Mutations in a nanobody against a Casimicrobium huifangae copper-binding protein

Target, a copper-binding protein from Casimicrobium huifangae (possibly one domain of it): MKLKNISPLLLALLTAAALISNSHAADDAKVADKSGKAIVSHTAIGVVKKLDAKSGSVVLAHEPVKSIDWPSMTMAFKVKNPTLFDKLTEGKKIEFVFTQQGRDYVVEAVK

Starting nanobody, numbered sequentially along the chain: QVQLQESGGGLVQAGGSLRLSCAASGNISSIPLLGWYRQAPGKEREFVAAINLLGYTGYADSVKGRFTISRDNAKNTVYLQMNSLKPEDTAVYYCASLGNNYWGQGTQVTVSS

All structures and binding changes described here are computer predictions, not laboratory measurements.

The first variant changes the nanobody's S to V at position 30, L to V at 33, N to Y at 52 and G to K at 99. Computed binding goes down. Neither it nor the starting design has a reliably placed complex, so contacts cannot explain the drop. The start remains the reference, the best design so far.

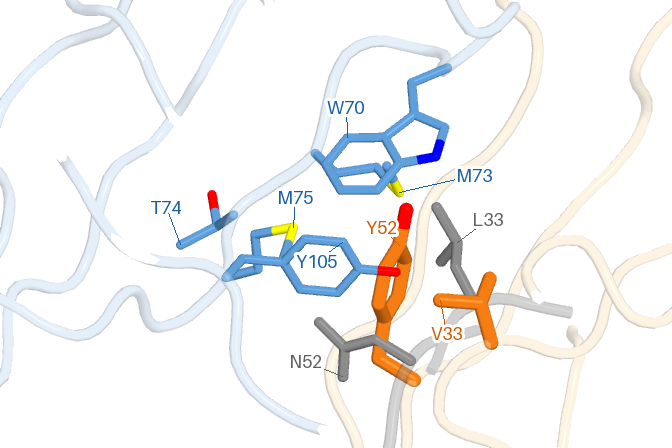
Mutations at 52 (N to Y) and 33 (L to V) with target W70, M73, T74, M75 and Y105; old side chains are gray, new ones orange and target residues blue. In every panel, a dashed line is a polar contact in that particular model; some don't hold up in repeat predictions, and the text doesn't count them.

With P to N at position 32 in CDR1 and Y to D at 56 in CDR2, the modelled interaction gets stronger. A defined complex appears: N32 hydrogen-bonds to the backbone of target R103 and rests against target Y105, while D56 lies against target M75. Asparagine offers hydrogen-bond donors that proline lacks, which may help, though either mutation could be responsible. This becomes the reference.

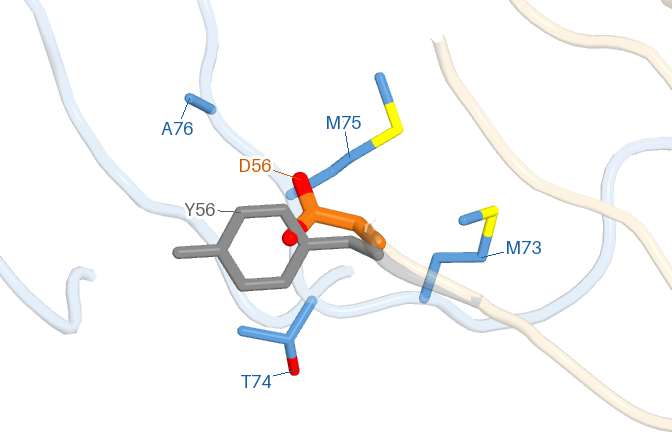
Y to D at 56, the old binder laid onto the new pose, with target M73, T74, M75 and A76.

Changing D to V at position 56 lowers computed binding. Aspartate lay against target M75, whereas with valine the nanobody has no dependable placement. A hydrophobic residue might seem a good neighbour for methionine, but this site appears to prefer aspartate's polarity or shape. D56 stays.

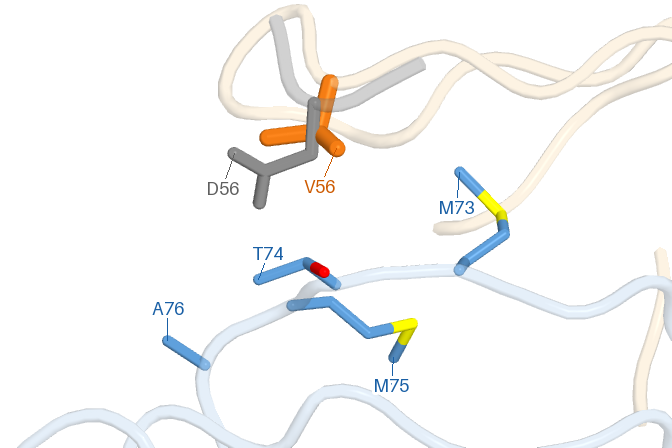
D to V at 56, with target M73, T74, M75 and A76.

Next come S to V at position 30, N to L at 52, G to N at 58 and N to G at 101. Computed binding goes up. V30 keeps serine's backbone hydrogen bond to target Q100, and L52 only grazes target M75, as asparagine did. N58 settles against target M73, which glycine merely brushed, and G101 gives up faint contact with target S21 and N22.

As the nanobody moves, its N32 gains contact with target R103 and its L98 a backbone hydrogen bond to target Y105. Its D56 leaves target M75, and its R71 no longer sits near the like-charged target R103. Fuller contact and less repulsion may both contribute. All four mutations carry forward.

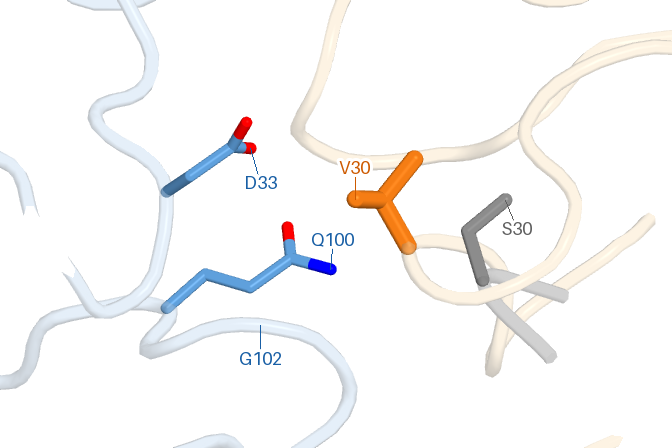
S to V at 30, with target D33, Q100 and G102.

Combining I to R at position 31, L to P at 33, L to V at 52 and N to I at 58 makes the modelled interaction much weaker, with no trustworthy complex. In the reference, L33 lies against target W70, M73 and Y105 and hydrogen-bonds to Y105 through its backbone. Proline has neither leucine's reach nor a backbone NH, making it a plausible culprit, though I31's backbone bond to target R103 and N58's contact with target M73 are also at stake. The reference stands.

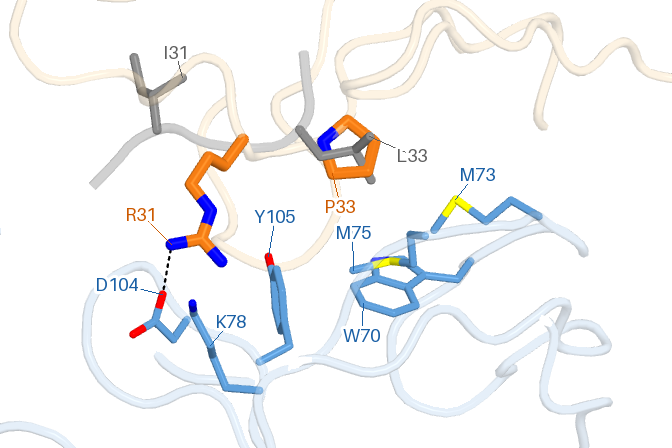
L to P at 33 and I to R at 31, with target W70, M73, M75, K78, D104 and Y105.

N to S at position 100, in CDR3, raises computed binding. The asparagine only skimmed target Q100, and serine makes no consistent contact, so the gain is probably indirect. CDR1 rearranges: I28 meets target G102, S29 takes over from V30 the backbone hydrogen bond to target Q100, and I28 and I31 lose their backbone bonds to target R103. This is the new reference.

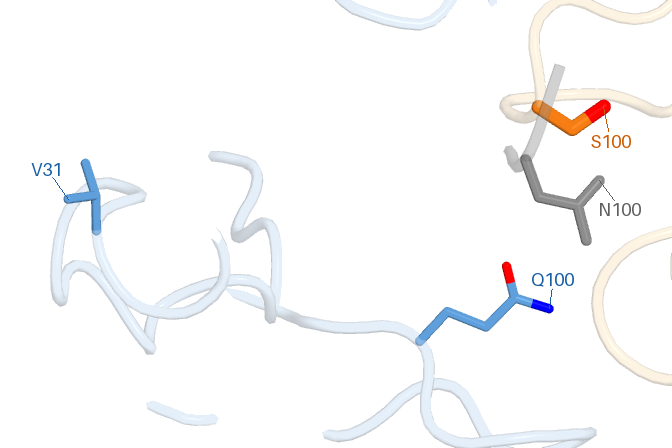
N to S at 100, with target V31 and Q100.

A variant with S to A at position 29, L to A at 33, L to A at 54 and L to P at 98 sends computed binding sharply down, and its placement is uncertain. L33 had rested on target W70, L54 had grazed target R103, and L98 had brushed target W70, P71 and M73. Losing three leucines probably removes too much nonpolar surface. None of the four mutations is kept.

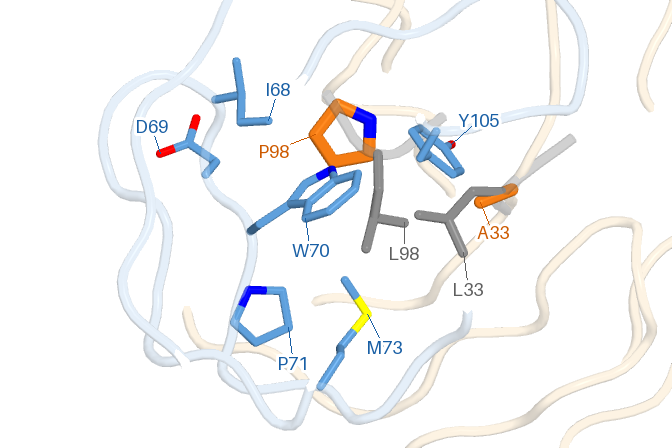
L to P at 98 and L to A at 33, the variant laid onto the earlier pose, with target I68, D69, W70, P71, M73 and Y105.

Pairing N to G at position 58 with L to I at 98 greatly weakens the modelled interaction, and no reliable complex forms. N58 lay against target M73 and hydrogen-bonded to the backbone of target T74, and glycine has no side chain for either job. L98's contacts were light, but this pair alone cannot apportion the loss. The reference is unchanged.

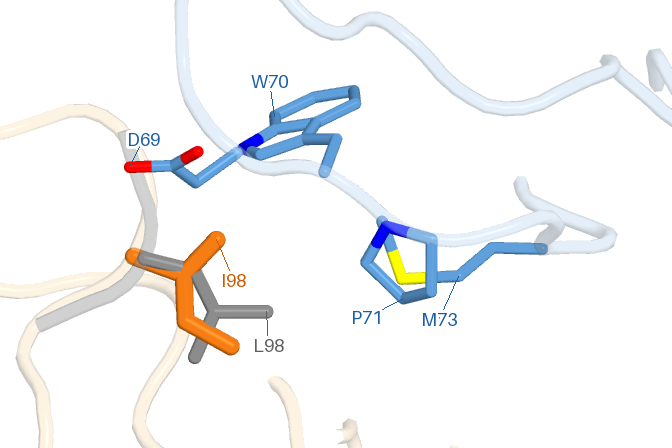
L to I at 98, the variant laid onto the earlier pose, with target D69, W70, P71 and M73.

Computed binding falls steeply with A to F at position 50 in CDR2. Alanine just reaches target M73, and with phenylalanine the docking becomes uncertain. There is probably no room for a ring so close to the target's strand, and A50 stays.

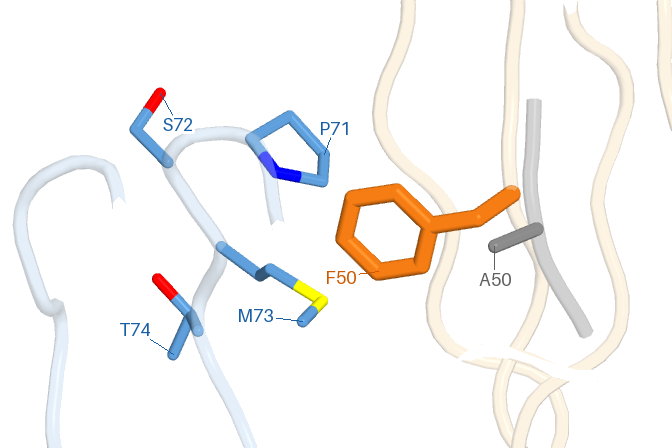
A to F at 50, with target P71, S72, M73 and T74.

S to H at position 29 together with N to M at 58 gives a far weaker modelled interaction and no settled placement. S29 had bonded to target Q100 through its backbone, which histidine could in principle also do. Methionine, however, cannot reproduce N58's hydrogen bond to the target T74 backbone, a possible cause. Both mutations are dropped.

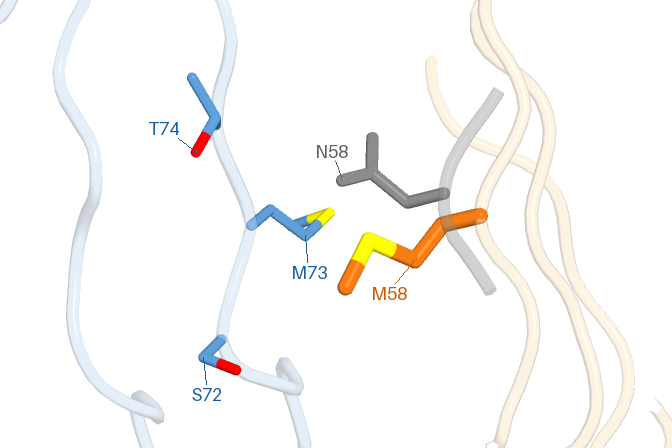
N to M at 58, with target S72, M73 and T74.

When L to D at position 98 accompanies G to D at 99, computed binding goes down heavily and the complex loses definition. The old residues lightly touched target I68, W70, P71 and M73. Two carboxylates likely suit this nonpolar patch poorly, especially with the acidic target D69 nearby. The reference holds.

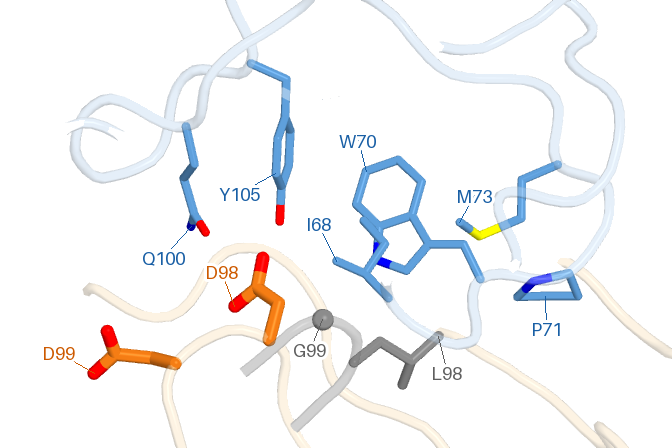
L to D at 98 and G to D at 99, the variant laid onto the earlier pose, with target I68, W70, P71, M73, Q100 and Y105.

With G to P at position 99 alone, the modelled interaction gets weaker. Proline actually touches more, meeting target H42, I68, W70, Q100 and Y105 where glycine only brushed I68 and W70. But the nanobody reorients. Its V30, N32 and L33 gain contacts with target Q100 or Y105, while I28 leaves target G102, and S29 and N58 lose their hydrogen bonds to target Q100 and T74. The losses apparently outweigh the gains, and G99 stays.

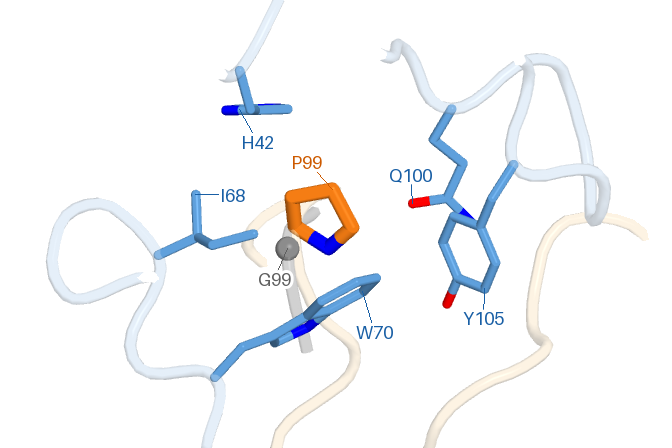
G to P at 99, the old binder laid onto the new pose, with target H42, I68, W70, Q100 and Y105.

L to I at position 98, by itself, brings computed binding up. Isoleucine sits firmly against target W70, which leucine only skimmed, so its branching may fit the ring better. In the adjusted complex, nanobody N32 hydrogen-bonds to target Y105, L33 meets target M73 and L52 meets target M75. Nanobody S29 and Y37 lose hydrogen bonds to target Q100 and D69. This becomes the reference, and it points to glycine at 58 as the cause of the earlier pair's loss.

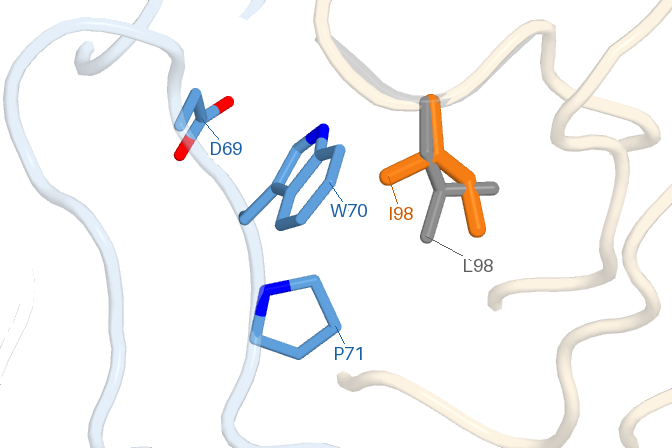
L to I at 98, the old binder laid onto the new pose, with target D69, W70 and P71.

Taken together, I to F at position 31, L to N at 52, L to F at 54 and N to G at 58 make the modelled interaction much weaker. Position 31 has no lasting contact either way. L52's fit against target M75 and Y105, L54's against target R103, and N58's hold on target M73 and T74 all dwindle to glancing contacts. Nanobody I28 and N32 also lose target R103, and a new backbone hydrogen bond from nanobody T57 to target T74 evidently does not compensate. The reference is retained.

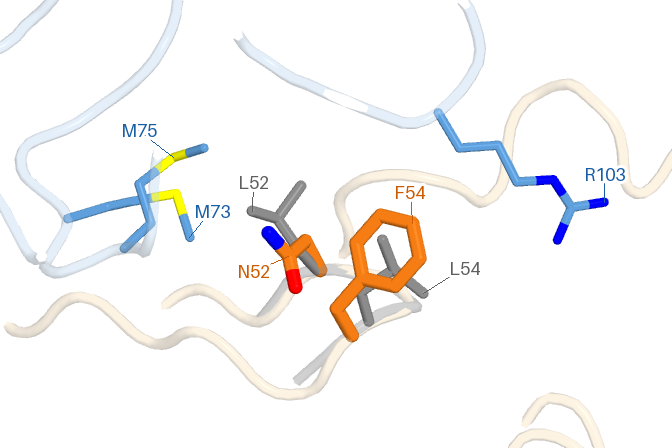
L to N at 52 and L to F at 54, the old binder laid onto the new pose, with target M73, M75 and R103.

L to Y at position 33 with T to R at 57 cuts computed binding sharply, leaving the placement in doubt. L33 fitted against target W70 and M73, where tyrosine may be too bulky. T57 only grazed target T74, but arginine could also contribute. Neither is kept.

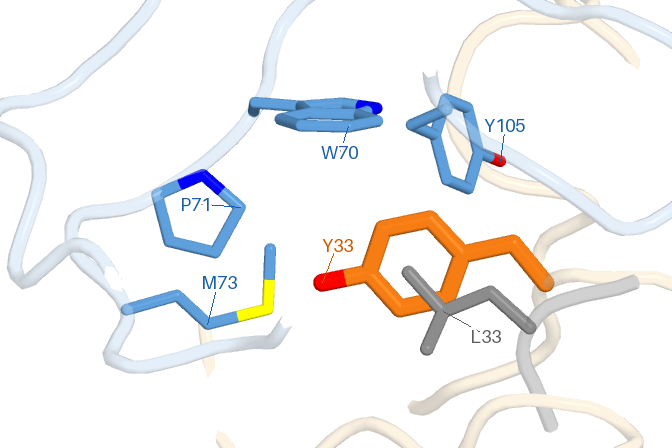
L to Y at 33, with target W70, P71, M73 and Y105.

The modelled interaction is far weaker with A to L at position 50, L to D at 53, L to W at 54 and D to W at 56, and no dependable complex emerges. In the reference, L53 and L54 lie against target R103, and D56 hydrogen-bonds to the target A76 backbone. Three larger side chains may crowd the interface, and any attraction between D53 and target R103 does not rescue it. The variant is set aside.

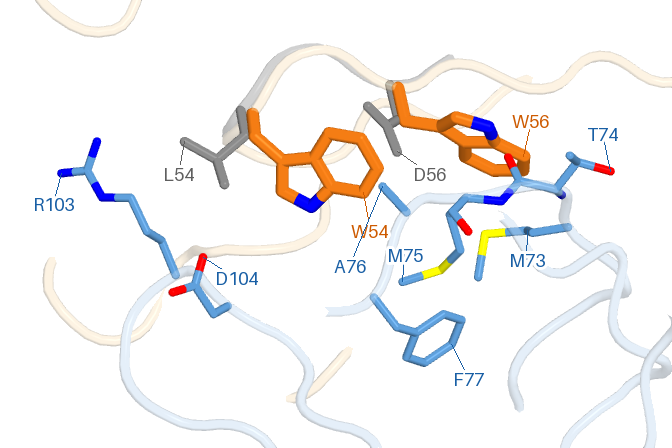
D to W at 56 and L to W at 54, the variant laid onto the earlier pose, with target M73, T74, M75, A76, F77, R103 and D104.

The best design overall is the reference established by L to I at 98. It carries V30, N32, L52, D56, N58, I98, S100 and G101, and has a confidently predicted interface and much stronger computed binding than the start.

Its sequence: QVQLQESGGGLVQAGGSLRLSCAASGNISVINLLGWYRQAPGKEREFVAAILLLGDTNYADSVKGRFTISRDNAKNTVYLQMNSLKPEDTAVYYCASIGSGYWGQGTQVTVSS

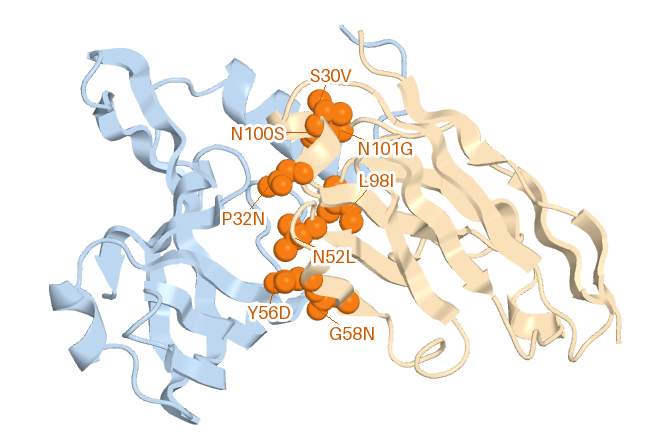
The whole final complex, target pale blue and nanobody pale orange, with side chains that differ from the start as orange spheres.

The predictions favor medium-sized hydrophobic side chains over the target's W70, M73, M75 and Y105, supplied by nanobody L33, L52 and I98, with framework F47 against target P71. Target R103 is flanked by nanobody I28, L53 and L54. Short polar side chains supply the hydrogen bonds: N32 to target Y105 and the R103 backbone, D56 to the target A76 backbone, and N58 to the target T74 backbone. Small residues are favored at nanobody positions 50, 99 and 100.

The clearest things to avoid in the predictions are phenylalanine at 50, valine at 56, glycine at 58 and proline at 99. Replacing L33 or placing acids at 98 and 99 also looks unfavorable, though those changes appear only in combinations.